Researcher: The target is the bacterial DNA repair protein RecO: MSEIVKTEAIVLSKINFGDSSSIASLFTEDLGKISVIVKGARSPKSKYGRIVDPLNYLSVVLYKKESREIQLLSGADIIDHFITMKNDLSKLGFAYAVAELVKNLLAEHEVNKKVFKGIIKILSRLNSGEEKSEITFGRFFMFLLKETGYEIQIDSCAICGKDKFIDDLYYNFEKGLICGECKKTVVDNYDINLELLRYLNCLKTNESADTFSNLILRKAINFMENHLKYHMPDFKGISSLKLLNER

The starting nanobody, numbered sequentially along its chain, is: QVQLVESGGGLVQAGGSLRLSCAASESIDNLFLMGWFRQAPGPEREFVATIAFFDDGTYYRNSVKGRFTISRDNAKNTVYLQMNNMKPEDTAVYYCAALPFPGSSDPDSGLYWGQGTQVTVSS

This is the structural model for those sequences.
């Protein structure tokens, strides 16, 4: 017996299926990550062909069966297709990076409404363009790490609890932030500086970050990527940033 | 595994035209985008042009807009770069790149590059 389900969704990918249909991967508010068949998606008169495109924010109606891996799309309406974002290669690359992180950090069918709302928020902010895309993405990356159990620990020294820093700083990916006085008690430290720490705090607290250099913006993304690589051995990095970030 | 094979490079005189091809080993319908980068003498590759396959969105470096056109042929799994009114500063090794969708069935998927093809524009 099919169940009719209405939920909001973001389209992660779409592939051709048969002569005229597509299979779309969706991240949904109410059902987590799912696959749907879009019958007739590639027909000239298709109602859904351009609606169910990657990175579109949709309201969808599904015929759901527990016995199937691929659900049937019954209806779809665009809430936002983020046209300004999609017309800018750099912004498109960061939107792709969001999808990469979601695919790596969330399991199939894992419902996470807070992360869903966070994705819609970052895509909307990338689309509006009021903040540098690196900063907007950095805020999402920090948020996602926290919500998935990989939070970067930067509030205080992990050993002594000190929370005001004027000297050399270190980071241990297992333990967290390490002050200069406690360095001797921890091996395998990663060097960090006060400017990077201040920027990471701005990302965490949603304060203005416009005064930081592009070097710091990139160092923060690299730092978060390395943190994730340490904790997830199968994570190889963020592919779209390598393509879009020239050396 | 996506393999990319570039062709069409060579020597051309200033003002001339050249067409590069990049054939993909998989259906390009399953890719998010493909594009061209180039590397002149020096350490950096620079963006030239890309095409996003889900909506055929095309993007160009400002210095090539109006002179270069990226296009695709799904039947051949091939992306083309038509380069017109070429200038000596277009001289470089041109690399094809592909970004697949973040696929659930291919845990090794990532960014792919071709081996490159030399383009030389004589004055």
């Amino acid at each position: 017996m099919s169940e009719i389900v209405k939920t909001e969704a973001i389209v992660l990918s779409k592939i051709n299926f048969g002569d005229s249909s597509s299979i779309a991967s969706l991240f949904t508010e109410d059902l987590g990550k799912i696959s749907v068949i879009v019958k007739g998606a590639r027909s000239p008169k298709s109602k859904y062909g351009r609606i169910v495109d990657p990175l579109n924010y949709l309201s969808v109606v599904l015929y759901k069966k527990e016995s199937r891996e691929i659900q049937l799309l019954s209806g779809a309406d665009i809430i936002d297709h983020f046209i300004t974002m999609k017309n800018d290669l750099s912004k498109l690359g960061f939107a792709y990076a969001v999808a990469e992180l979601v695919k790596n950090l969330l399991a199939e069918h894992e419902v996470n409404k807070k992360v869903f709302k966070g994705i819609i928020k970052i895509l909307s902010r990338l689309n509006s363009g009021e903040e540098k895309s690196e900063i907007t993405f950095g805020r999402f990356f920090m948020f996602l790490l926290k919500e998935t159990g990989y939070e970067i620990q930067i509030d205080s020294c992990a050993i002594c609890g000190k929370d005001k820093f004027i000297d050399d700083l270190y980071y241990n990916f297992e333990k967290g932030l390490i002050c200069g006085e406690c360095k001797k008690t921890v091996v395998d430290n990663y060097d960090i500086n006060l400017e990077l720490l201040r920027y990471l705090n701005c990302l965490k607290t949603n304060e203005s970050a416009d005064t930081f250099s592009n070097l710091i913006l990139r160092k923060a993304i690299n730092f978060m990527e390395n943190h994730l690589k340490y904790h997830m051995p199968d994570f190889k990095g963020i592919s779209s940033l390598k393509l879009l970030n020239e050396r | 595994q996506v393999q990319l094979v570039e062709s069409g490079g060579g020597l051309v005189q200033a003002g001339g035209s050249l067409r590069l091809s990049c054939a993909a080993s998989e259906s390009i319908d399953n890719l998010f985008l493909m594009g061209w980068f180039r590397q002149a003498p020096g350490p950096e590759r620079e963006f030239v042009a890309t095409i996003a396959f889900f909506d055929d969105g095309t993007y160009y470096r400002n210095s090539v807009k109006g002179r270069f056109t990226i296009s695709r042929d799904n039947a051949k799994n091939t992306v083309y770069l038509q380069m017109n009114n070429m200038k000596p500063e277009d001289t470089a090794v041109y690399y094809c790149a592909a970004l697949p969708f973040p696929g659930s069935s291919d845990p090794d998927s990532g960014l792919y590059w071709g081996q490159g093809t030399q383009v030389t524009v004589s004055s």

Modeller: All structures and effects on binding here are inferred by computation, not measured.

Researcher: P102, in the binder's CDR3, rests against the target's Y96, E100 and K103, and its backbone hydrogen-bonds to K103. What does P102D do?

Modeller: It is predicted to weaken binding greatly, and no reliable pose emerges. Aspartate probably gives up the ring's packing and rigidity while bringing a negative charge close to the target's E100. The starting design remains the incumbent, our best so far.

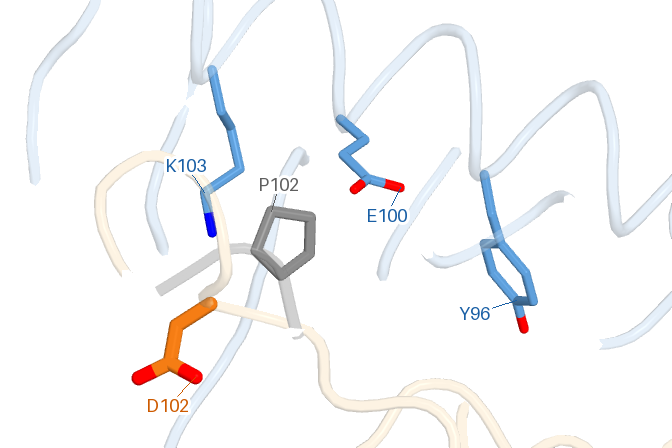
P102D beside target Y96, E100 and K103, with the old side chain gray, the new one orange and target residues blue. In every panel, a dashed line is a polar contact in that particular model; a bond that most other predictions lack is treated as absent in the text.

Researcher: What about L33R/Y59F? L33 in CDR1 touches target L243. Y59 in CDR2 lies against target N87, D88, L89 and L92 and hydrogen-bonds to the backbone of K86.

Modeller: Predicted affinity falls far below the incumbent's, and the binder's placement is uncertain. Phenylalanine lacks the hydroxyl for that hydrogen bond, and arginine puts a charge beside a leucine. Either could be responsible.

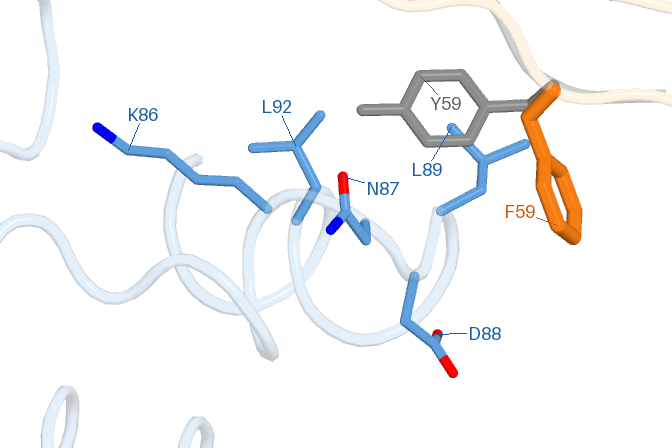
Y59F overlaid on the incumbent's pose, near target K86, N87, D88, L89 and L92.

Researcher: L99I/G110H alters CDR3, where L99 sits against target Y96, S239, S240 and L243, and G110 just grazes S239. How does it fare?

Modeller: It ranks far worse than the incumbent, with no dependable contacts to inspect. Isoleucine branches closer to the backbone and may fit poorly in leucine's space, or histidine may crowd a spot that held no side chain.

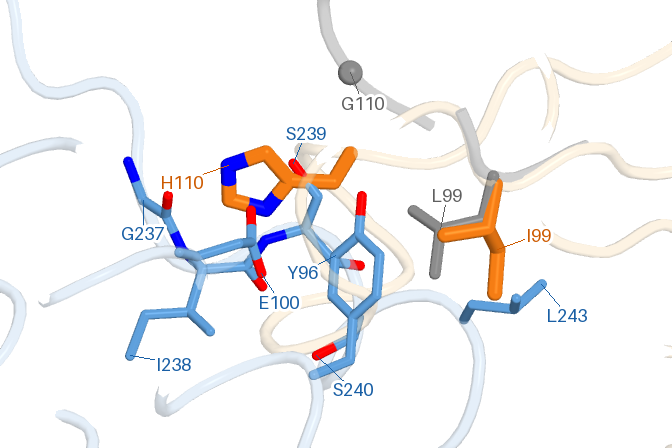
L99I/G110H on the incumbent's pose, with target residues including Y96, S239, S240 and L243.

Researcher: And Y59N/L99I, which changes both the tyrosine bonded to target K86 and the leucine against target Y96?

Modeller: That pair is predicted to be strongly deleterious, leaving the pose unresolved. Asparagine can form hydrogen bonds, but is probably too short to replace tyrosine's reach and packing. Its effect can't be separated from the isoleucine's.

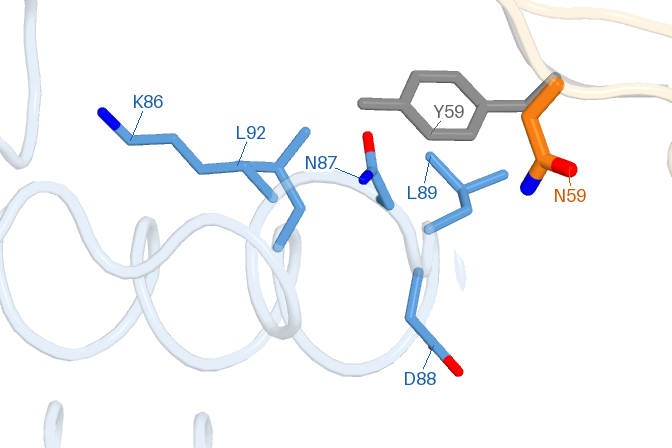
Y59N placed on the incumbent's pose among target K86, N87, D88, L89 and L92.

Researcher: P100F/P102N replaces two CDR3 prolines, whose backbones hydrogen-bond to target Y96 and K103 respectively. What happens?

Modeller: The variant ranks worse than the incumbent and has no trustworthy pose. Backbone hydrogen bonds don't require proline, but these rings may hold the loop in a shape that presents its backbone to the target helix.

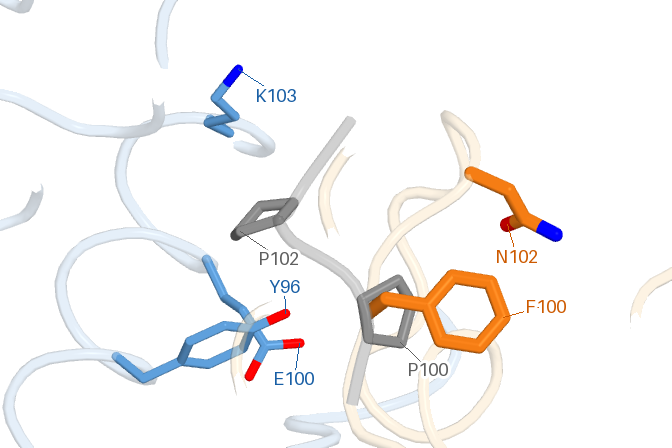
P100F/P102N superimposed on the incumbent's pose, beside target Y96, E100 and K103.

Researcher: Y59W/L99I returns to the binder positions facing target K86 and Y96, now with a larger aromatic ring. How does that compare?

Modeller: It is predicted to diminish binding sharply, and the new contacts are unclear. Tryptophan can't put a hydrogen-bond donor exactly where tyrosine does, and may be too bulky. However, L99I is again present and could account for the loss.

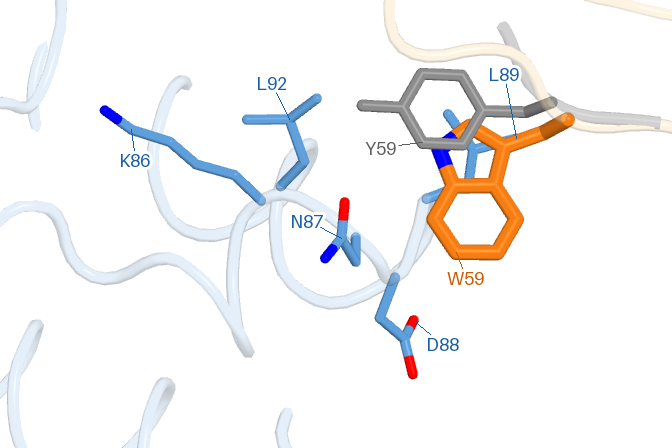
Y59W with target K86, N87, D88, L89 and L92.

Researcher: What of N30I/L99Q? N30 in CDR1 touches target I15, while binder L99 lies among target Y96, S239, S240 and L243.

Modeller: Predicted affinity falls steeply, without a convincing bound arrangement. Glutamine's polar amide may be poorly suited to the space between an aromatic ring and a leucine, though N30I could also contribute.

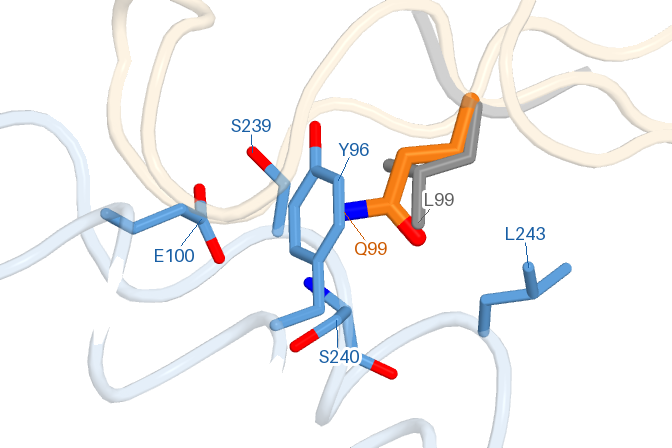
L99Q on the incumbent's pose, with target Y96, E100, S239, S240 and L243.

Researcher: Further along CDR3, G110 brushes target S239 and L111 contacts target L243. What does G110L/L111E give?

Modeller: A variant that ranks far worse than the incumbent and can't be placed reliably. Glutamate would set a charge against a hydrophobic side chain, and replacing glycine may restrict how the loop bends.

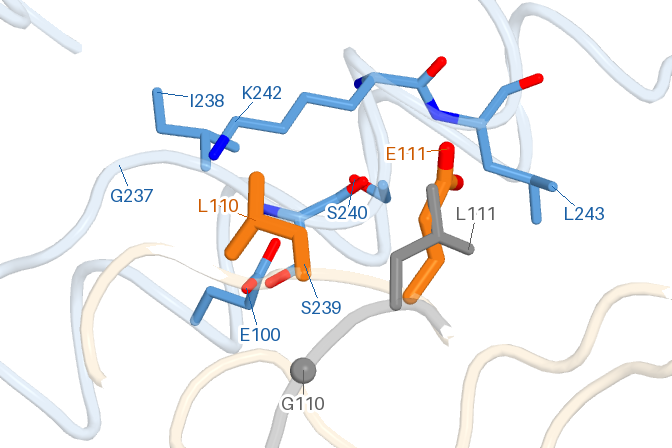
G110L/L111E overlaid on the incumbent's pose, near target residues including S239, K242 and L243.

Researcher: Suppose Y59N/P102D changes the binder's contacts around target K86 and K103 together?

Modeller: The combination is predicted to weaken binding greatly, again with no settled pose. P102D has a large predicted cost alone, so this says little about asparagine at binder position 59.

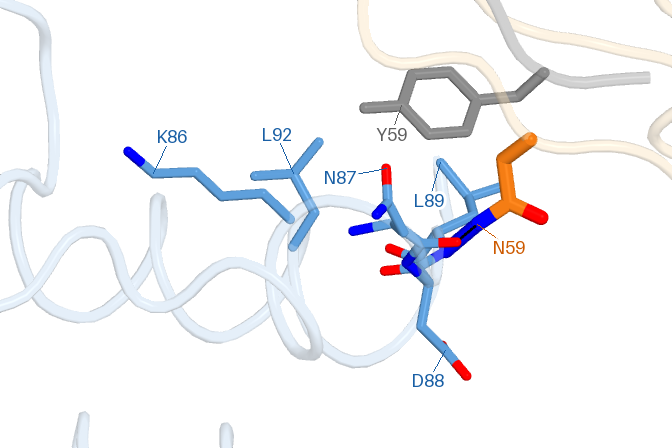
Y59N beside target K86, N87, D88, L89 and L92.

Researcher: F54 in CDR2 nestles against the target's P54, K86 and L92. How does F54Y/G110L do, given that it also replaces the glycine skimming target S239?

Modeller: It is predicted to be highly deleterious, and its geometry is uncertain. The added hydroxyl might lack room or a partner. G110L, shared with another poorly ranked variant, is just as plausible a cause.

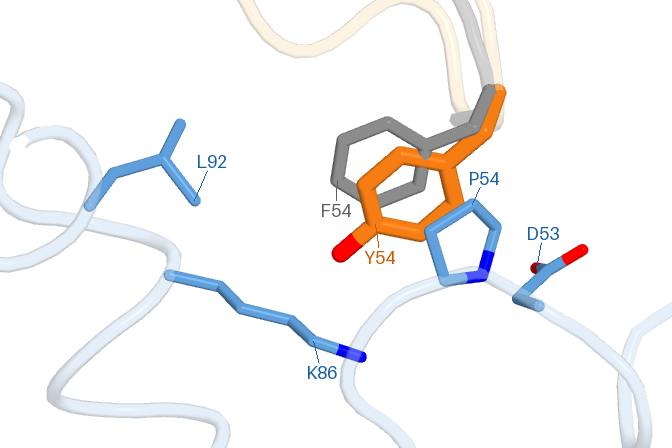
F54Y laid onto the incumbent's pose, with target D53, P54, K86 and L92.

Researcher: L33F/S104E enlarges the CDR1 residue against target L243 and adds a charge where CDR3 lightly touches target K103. What is the result?

Modeller: Predicted affinity falls, so the starting design is still the incumbent. No reliable pose supports a salt bridge from the glutamate to that lysine, and the available contacts don't explain the loss.

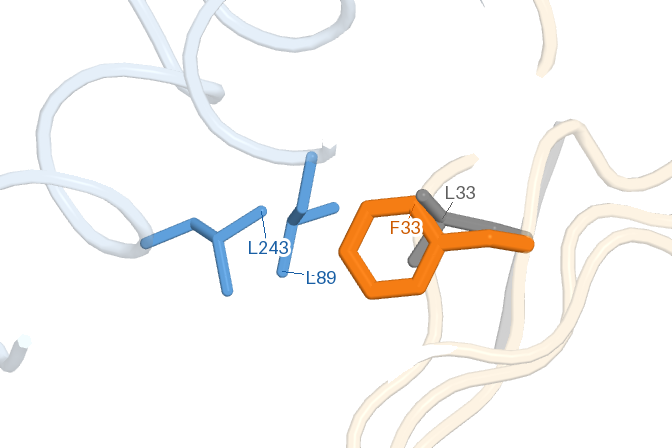
L33F near target L89 and L243.

Researcher: F101 sits between the CDR3 prolines at 100 and 102 and contacts target S13 and P54. What about F101P?

Modeller: It is predicted to strengthen binding greatly, and this variant becomes the incumbent. The backbone of P101 hydrogen-bonds to target Y96, while the phenylalanine's contacts disappear, as does the packing of binder N30 against target I15. Three consecutive prolines may preset the loop in a shape suited to the helix, outweighing the lost packing.

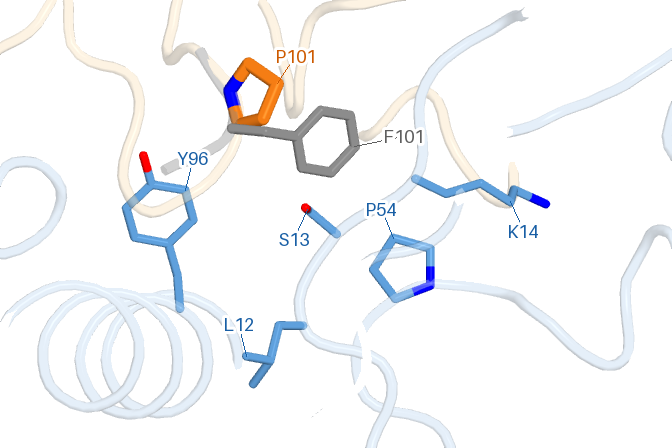
F101P with target L12, S13, K14, P54 and Y96.

Researcher: In this incumbent, binder N30 hydrogen-bonds to the backbone of N16 on a target strand. What does adding N30Y do?

Modeller: It is predicted to diminish binding severely, with no clear pose, so N30 stays. A small amide probably suits this close approach to the strand, whereas tyrosine's hydroxyl would sit too far out to make the same bond.

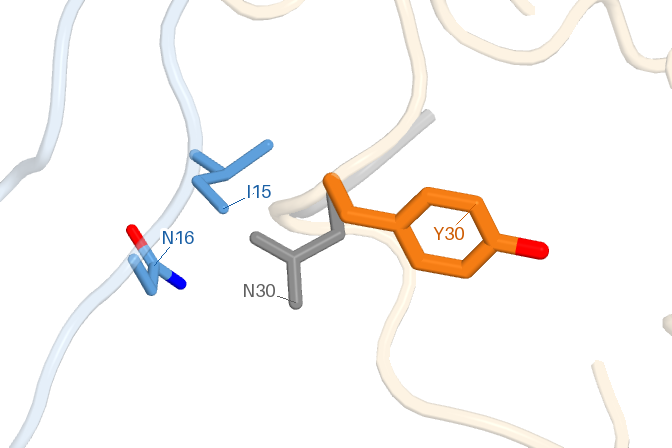
N30Y beside target I15 and N16.

Researcher: And G57K/L111V on the same incumbent? G57 in CDR2 has no consistent target contact, and L111 in CDR3 touches target L243.

Modeller: Predicted affinity rises, and both changes are carried forward. Binder K57 lies against target N87, V111 touches target S239 as well as L243, and binder N30 regains its packing with target I15. Lysine's long chain may extend the interface, while valine, unlike the earlier glutamate, keeps position 111 hydrophobic. Neither change can be credited alone.

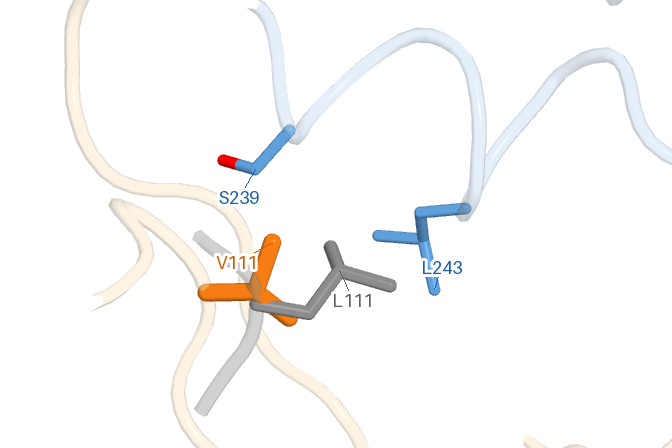
L111V next to target S239 and L243.

Researcher: Which design is best overall?

Modeller: The one carrying G57K/F101P/L111V, which ranks far better than the start and has a confidently predicted interface: QVQLVESGGGLVQAGGSLRLSCAASESIDNLFLMGWFRQAPGPEREFVATIAFFDDKTYYRNSVKGRFTISRDNAKNTVYLQMNNMKPEDTAVYYCAALPPPGSSDPDSGVYWGQGTQVTVSS

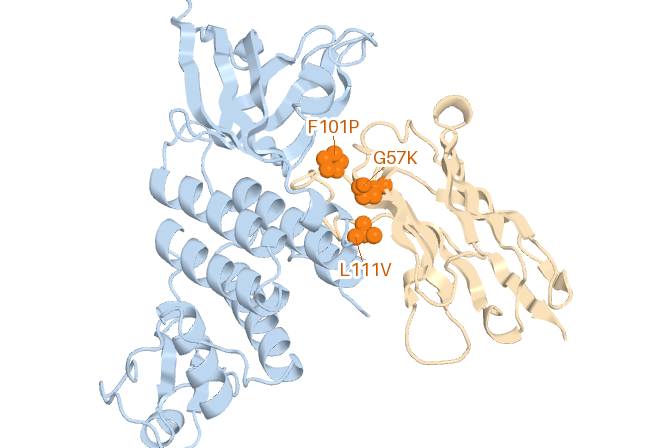
The whole final complex, with the target pale blue, the binder pale orange and the G57K/F101P/L111V side chains as orange spheres.

Researcher: What does this target want from a binder?

Modeller: The predictions favor a proline-rich CDR3 against the target helix bearing Y96 and K103. Binder P100 and P101 offer backbone hydrogen bonds to Y96, while P102 packs along that helix and bonds to K103. Single changes give the clearest lessons: proline over phenylalanine at binder position 101, proline over aspartate at 102, and asparagine over tyrosine at 30, where it meets the target's N16 backbone.

Around that center, the favored design covers the target with aromatic rings. Binder F32 meets target L92 and Y96, binder F47 meets L89, and binder F54 meets D53, P54 and K86. Binder Y59 combines packing with a bond to the target's K86 backbone, and binder K57 adds contact at N87. Nonpolar side chains also suit the remaining patch, with binder L99 against target Y96 and S240, and binder V111 and framework F37 and W113 around target L243.

The predictions argue for avoiding charges facing target L243, replacements for binder F54, Y59, L99 or P100, and bulk at binder position 110. Those cautions are less certain, because each rests on paired changes.